# Substitutions in a minibinder against an Actinomycetes DUF2470 domain-containing protein

The starting design is an 85-residue minibinder that lays its second and third helices against a mostly helical surface of a DUF2470 domain-containing protein from Actinomycetes bacterium.

Target: MSFDPEIVAGVCGYMNSNQAENNVFMVQWLGERREATSATMIGFDETGVDFSARVGDEETVVRLPWTHEISTRDEVREQLFVLLDRAMQVYEP

Starting design: MTPEERAAFIARYRAKAERILEELRREVHARLRRRGGSEADFARVEDRLRISANVLDYMFSGLGGSLTAERIEAIFERMERALRR

Folding the sequences together gives this model.
């Protein structure tokens, strides 16, 4: 685990406060939880990101992998865009 | 790039994105109206526009060190192609 906890908290906080619909979109279309109504980014590491997704009355953890092992905050931000772009392609090929 | 220059760059492209999305909405709605599109067809178009706007908003948040005009324009072109088909 190579990320500073402060970086993890900062990115998750930003995504949950400002990008909530994008979190849900990724979980729905890359995590195959089309019925998810919310998704909270709960953390990430060198290989991927974890969301807690709400489906009905239940919460489930959804892991989405990065395309490769990463180590920097700039790389996390780039990989989140890669996920969003991929979700767009799945949503509308 | 200075913080001020970066803010101006983002503001310019955010404004362009808004204009493109509004133009696409008008075009697709007009097409659906001509074809007698259903209420569900219009809702699907609005969902696609909303999703596109959300992804662009993430991009404009200043995340990612390689945010360039070329990259932004390529995303616009793909979005336009997908929504105009």
């Amino acid at each position: 685990m190579s990320f500073d906890p402060e970086i993890v908290a900062g990115v998750c906080g930003y995504m949950n406060s400002n990008q909530a619909e994008n979190n849900v979109f990724m979980v729905q279309w890359l995590g195959e939880r089309r019925e998810a109504t919310s998704a909270t980014m709960i953390g990430f590491d060198e290989t991927g990101v974890d969301f807690s997704a709400r489906v009905g009355d239940e919460e489930t953890v959804v892991r989405l992998p990065w395309t490769h092992e990463i180590s920097t905050r700039d790389e996390v931000r780039e990989q989140l865009f890669v996920l969003l772009d991929r979700a767009m392609q799945v949503y509308e090929p | 790039m200075t913080p001020e220059e970066r803010a101006a760059f983002i503001a310019r492209y955010r404004a362009k994105a808004e204009r493109i999305l509004e133009e696409l909405r008008r075009e697709v709605h007009a097409r659906l109206r001509r074809r007698g599109g259903s209420e569900a067809d219009f809702a699907r178009v609005e969902d696609r526009l909303r999703i596109s706007a959300n992804v662009l908003d993430y991009m404009f948040s200043g995340l990612g060190g390689s945010l360039t005009a070329e990259r932004i324009e390529a995303i616009f072109e793909r979005m336009e192609r997908a929504l105009r088909r």

All structures and binding effects here are computed, not measured.

On helix 2, Y58 packs against target M15, Q19, L80, F81 and L84 and hydrogen-bonds to the target R77 backbone. Binder I51, V55 and L63 add nonpolar contacts, while R48, R50 and helix 3's R71 and R78 pair with target carboxylates. Each trial alters the parent sequence, the best binder so far, and is compared with it.

## Trial 1: I51→Y and R85→Y

This pair ranks worse. Y51 packs on target F25 and Y91 as isoleucine did, and binder loop position 85 still makes no steady contact. The contacts leave the decline unexplained.

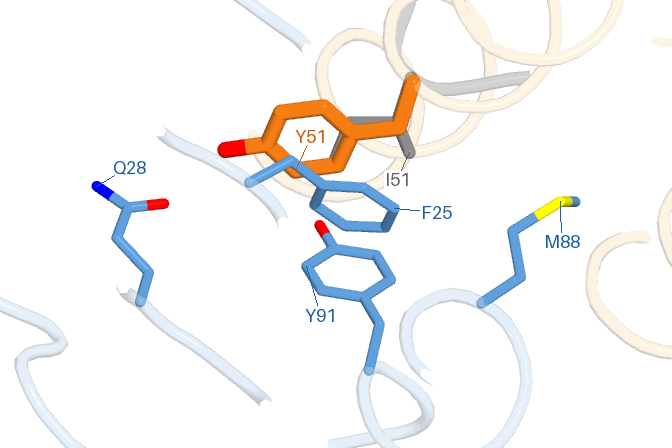
I51→Y beside target F25, M88 and Y91, with the old side chain gray, the new one orange and target residues blue. Here and below, any dashes link polar atoms that lie close in one sampled model; the text follows the consensus of the predictions, so the two can differ.

## Trial 2: I51→E and R78→Q

The modelled interaction gets much weaker. In an altered pose, E51 leaves target F25 and Y91 and lies near the like-charged target E21. Q78 loses arginine's salt bridge to target D85. Both losses plausibly contribute.

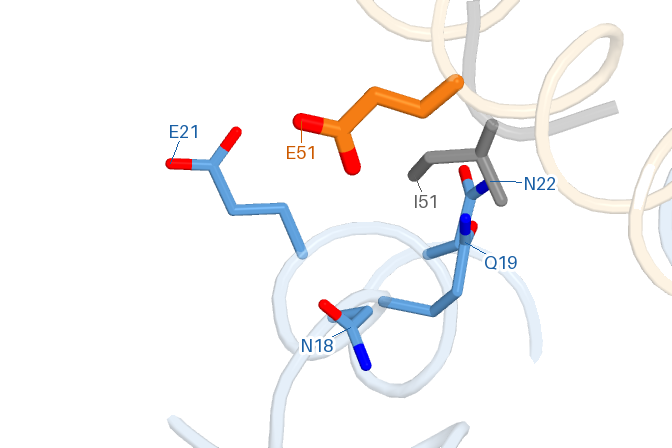
I51→E near target Q19, E21 and N22, with the old binder laid onto the new pose.

## Trial 3: D57→L and L63→Y

These substitutions are predicted to impair binding severely. L57 cannot keep aspartate's hydrogen bond to target Q19. Y63 only grazes target R77, whereas leucine packed on both it and Y14, suggesting that tyrosine fits poorly.

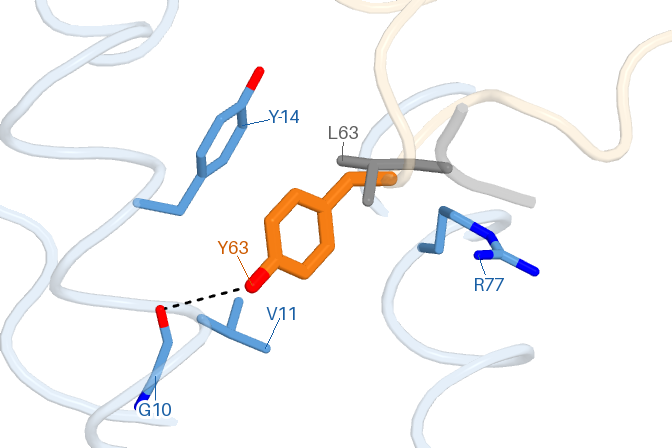
L63→Y beside target V11, Y14 and R77.

## Trial 4: Y58→L and L63→I

The variant ranks far worse and has no reliable pose. Leucine lacks both Y58's reach and its hydrogen-bonding hydroxyl, a likely cause, although branching at binder position 63 may also matter.

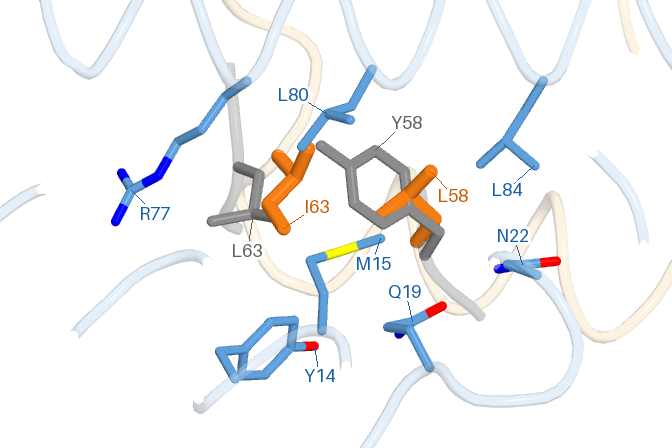
Y58→L and L63→I among target Y14, M15, R77 and L80.

## Trial 5: N54→Y and G64→A

The modelled interface deteriorates sharply, leaving the binder's placement uncertain. N54 hydrogen-bonded to target E21 and N22, a polar site where a ring may not fit. G64 only brushed target R77.

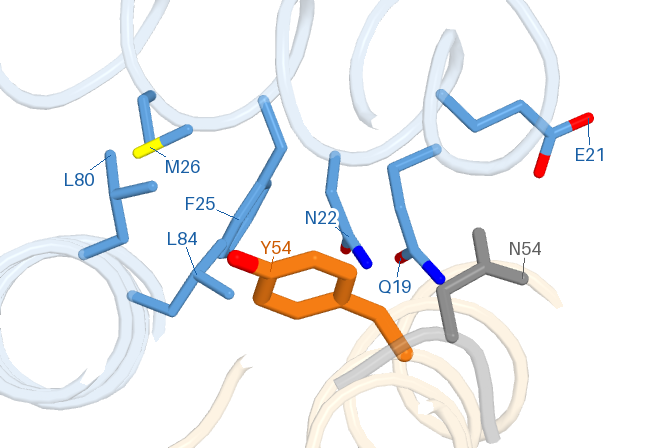
N54→Y near target E21, N22 and F25, with the variant laid onto the earlier pose.

## Trial 6: I51→T and R71→E

Together these are predicted to destabilize the complex. T51 still packs on target F25 and Y91, with less nonpolar surface. E71 replaces a salt bridge to target E78 with like charges in proximity, which probably repel.

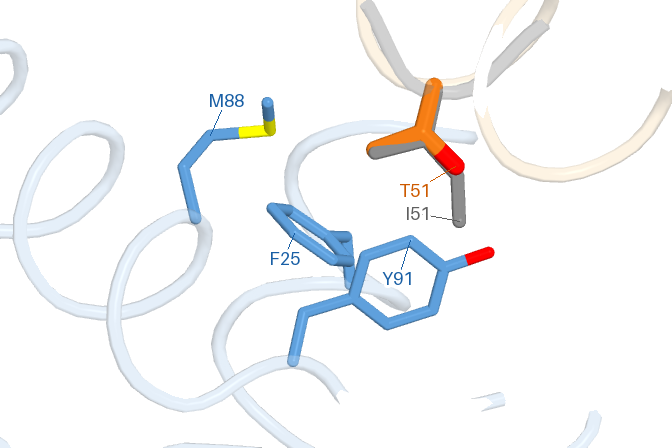
I51→T beside target F25, M88 and Y91.

## Trial 7: R48→W and S52→L

The modelled interaction gets weaker. W48 keeps the packing on target Y91 but loses the salt bridge to E92. L52, like serine, hardly reaches target M88, so neither larger nonpolar group finds a new partner.

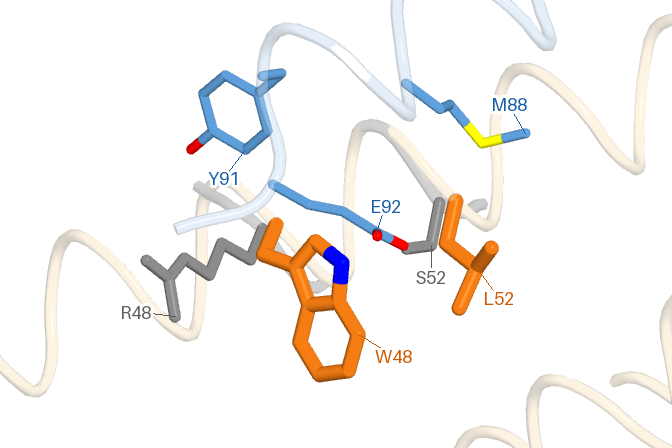
R48→W and S52→L beside target M88, Y91 and E92.

## Trial 8: R50→Q and N54→Y

A large predicted loss of binding follows, with no dependable pose. Both original residues bonded to target E21, R50 through a salt bridge. Tyrosine at binder position 54 fares badly alongside a different substitution, strengthening the suspicion against it.

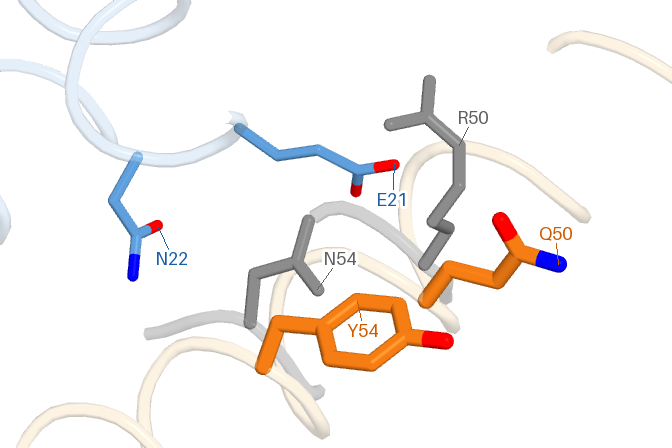
R50→Q and N54→Y near target E21 and N22, with the variant laid onto the earlier pose.

## Trial 9: L63→F and A82→S

The ranking is essentially unchanged, and the parent sequence stays. F63 extends leucine's packing to target V11 and M15, while S82 loses a marginal contact with target E92. Binder D57 and S61 release target Q19 and Y14, perhaps offsetting the gain.

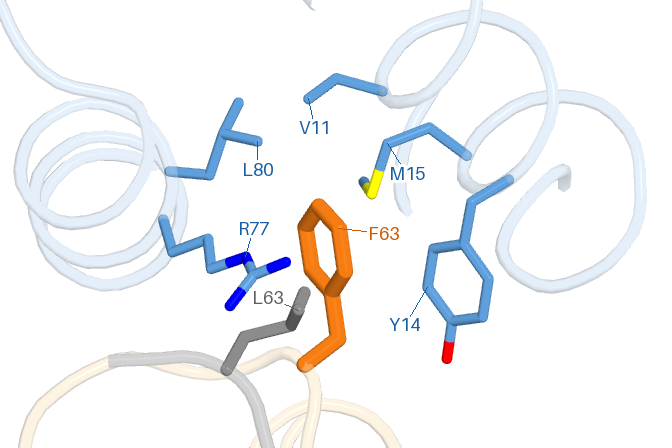
L63→F among target V11, Y14, M15 and R77.

## Trial 10: Y58→E and R78→T

This combination ranks far worse and cannot be placed with confidence. Glutamate brings charge to Y58's largely nonpolar site, and threonine cannot form a salt bridge with target D85. Either could be costly.

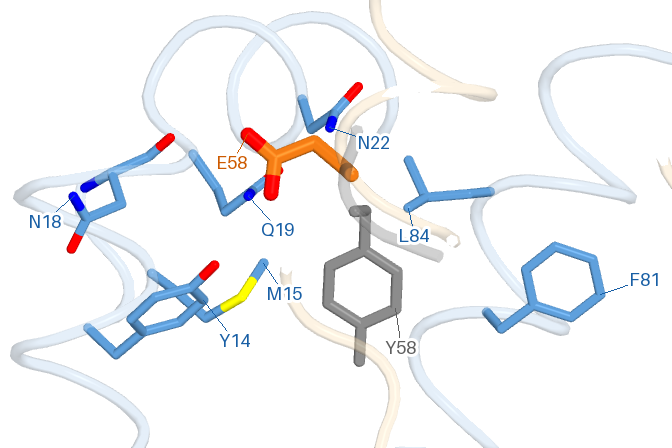
Y58→E near target M15, F81 and L84, with the variant laid onto the earlier pose.

## Trial 11: R48→I and R85→V

The modelled interface improves, and this variant becomes the parent sequence. I48 gives up the salt bridge to target E92 but packs on P93 as well as Y91, while V85 has no steady partner. Binder S66, R71 and I75 gain contacts with target E78, F81 and M88, respectively. Closer overall seating may explain the benefit, though neither substitution is isolated.

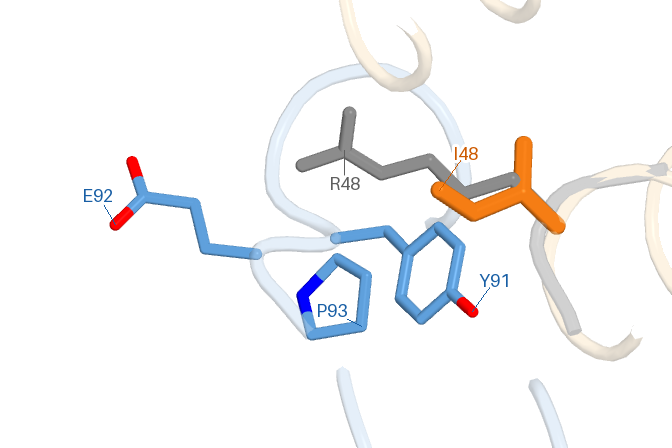
R48→I beside target Y91, E92 and P93.

## Trial 12: Y58→V and R81→Y

The pair is predicted to destabilize the complex greatly, and no convincing pose emerges. Binder R81 had no steady contact, so the likelier cause is valine's inability to fill the space Y58 occupied.

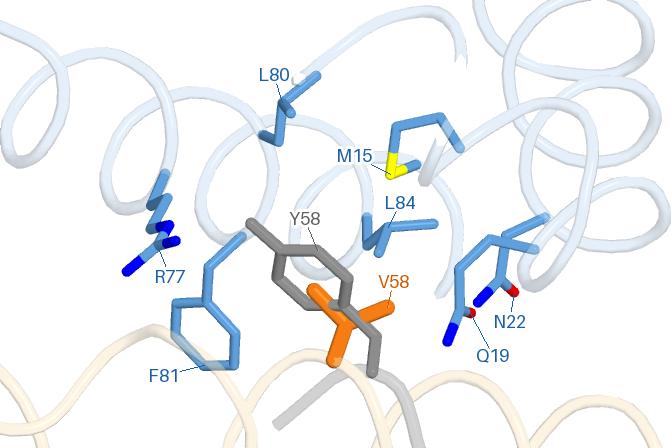
Y58→V among target M15, L80, F81 and L84.

## Trial 13: I51→M and G65→E

The design ranks much worse. M51 retains packing on target F25 and Y91. E65 brushes target E78, while neighbouring binder S66 loses its hydrogen bonds to that residue. Adding charge and removing glycine's flexibility may disturb this loop.

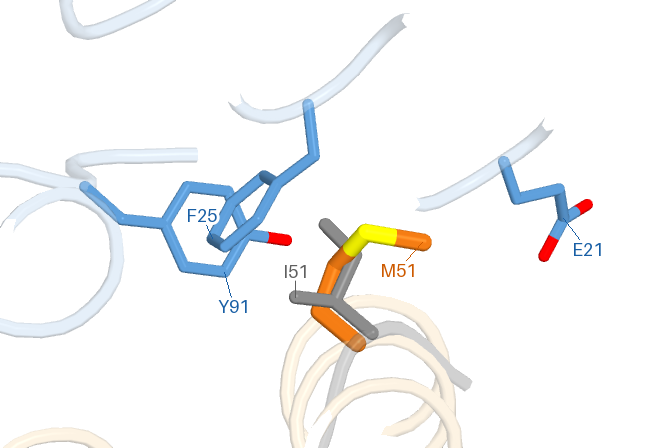
I51→M beside target E21, F25 and Y91.

## Trial 14: V55→K and G62→V

These substitutions are predicted to stabilize the complex and are carried forward. Where V55 packed on target L84 and M88, K55 packs on F81 and L84 and forms a salt bridge with D85, using both its hydrocarbon stem and its charged tip. V62 packs on target Y14 and R77, where glycine offered little. Binder R44 gains a hydrogen bond to the target Y91 backbone, and D57 loses its bond to Q19. Either substitution could supply the gain.

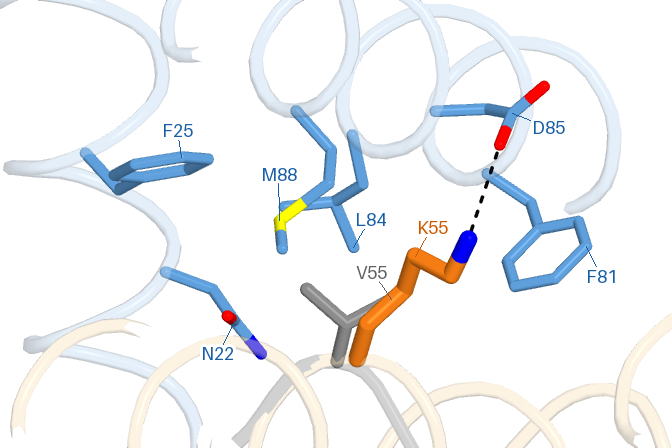
V55→K among target F81, L84, D85 and M88.

## Trial 15: D47→N and L63→Y

The modelled interface deteriorates markedly. N47 gains a hydrogen bond to target Y91, and Y63 gains one to E78 but loses leucine's packing on R77. Binder R44 and K55 release target Y91 and L84. The new bonds apparently cannot compensate.

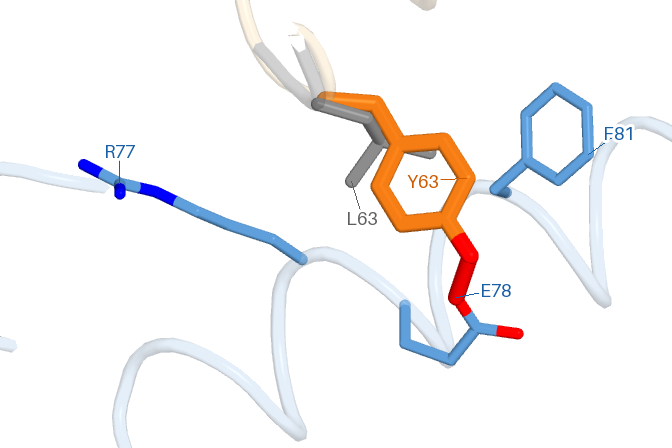
L63→Y beside target R77, E78 and F81.

## Trial 16: M59→H and A82→V

Predicted binding is strongly impaired. H59 packs on target F81 as methionine did, and binder position 82 still lacks steady contact. Binder R78 loses its salt bridge to target D85, and R44 and K55 release Y91 and L84. How the substitutions cause these shifts is unclear.

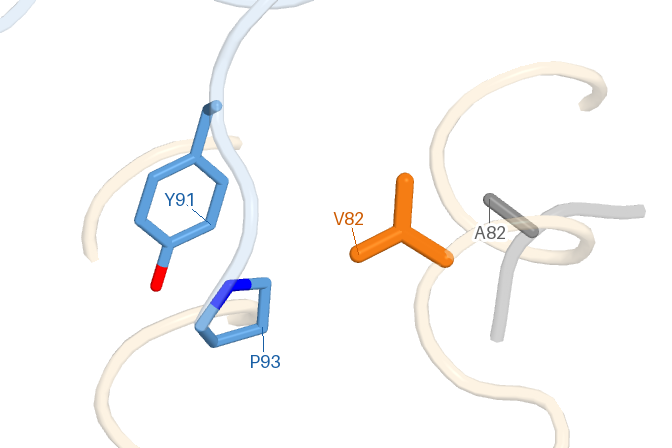
A82→V near target Y91 and P93, with the old binder laid onto the new pose.

## Trial 17: M59→G and V62→T

This variant ranks worse. T62 preserves packing on target Y14 and R77, but G59 scarcely reaches F81. Glycine removes methionine's nonpolar surface and may also loosen helix 2.

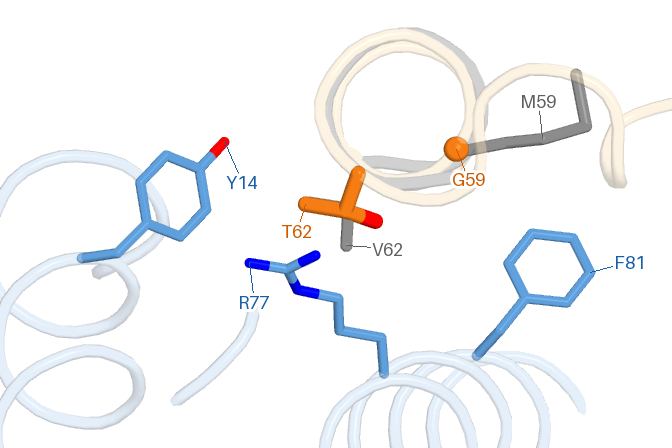
M59→G and V62→T beside target Y14, R77 and F81.

## Trial 18: S52→W and K55→W

The modelled interaction stays about as strong, so the parent sequence is retained. W52 packs on target M88, which serine only grazed. W55 covers target F81, L84, D85 and M88, and this broader packing may balance the lost salt bridge.

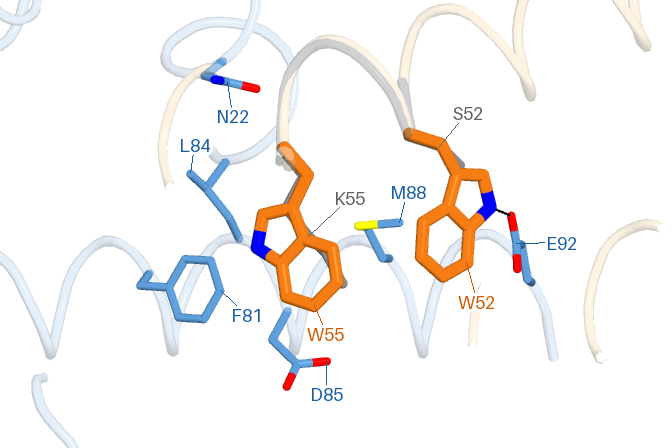
S52→W and K55→W among target F81, L84, D85 and M88.

## Trial 19: I48→R and V62→N

Predicted binding hardly changes, and neither substitution is kept. R48 restores the salt bridge to target E92. N62 still packs on target Y14 and adds a hydrogen bond to it, but leaves R77. Both positions appear to tolerate polar alternatives, at least together.

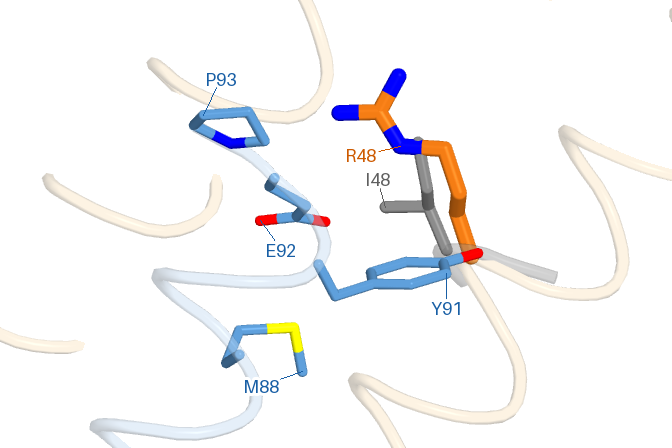
I48→R beside target Y91, E92 and P93.

## The final design

The best design comes from trial 14 and carries R48→I, V55→K, G62→V and R85→V. It ranks far better than the start, with a confidently predicted interface.

Final design: MTPEERAAFIARYRAKAERILEELRREVHARLRRRGGSEADFARVEDILRISANKLDYMFSVLGGSLTAERIEAIFERMERALRV

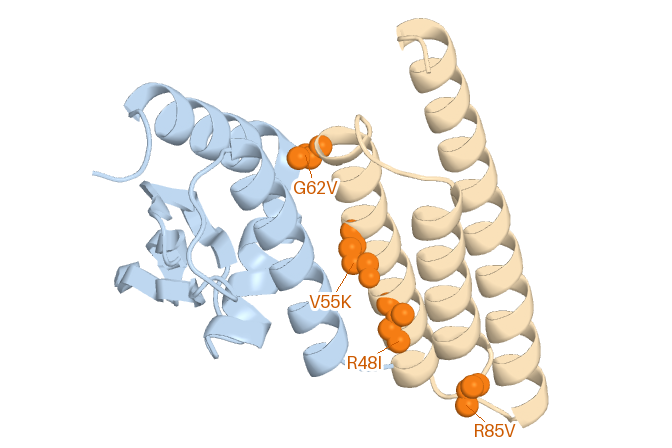
The final complex, with the target pale blue, the binder pale orange and side chains differing from the start as orange spheres.

## What this target wants

Because substitutions come in pairs, preferences at single positions are inferences. The predictions favor binder Y58 against target M15, L80, F81 and L84, and N54 beside target E21 and N22. Every variant replacing either loses a reliable pose. They also favor nonpolar I51 against target F25 and Y91, M59 against F81, and leucine, or possibly phenylalanine, at binder position 63.

Around this core, the predictions favor basic binder residues facing target acids: R50 with E21, R71 with E78, and K55 and R78 with D85. There is some latitude, since position 55 also accommodates tryptophan alongside W52, and isoleucine at 48 with valine at 62 ranks about level with arginine and asparagine.

The modelled outcomes argue against shrinking Y58, placing tyrosine at binder position 54 or 63, removing the side chain at 59, and bringing carboxylates near target E21 or E78.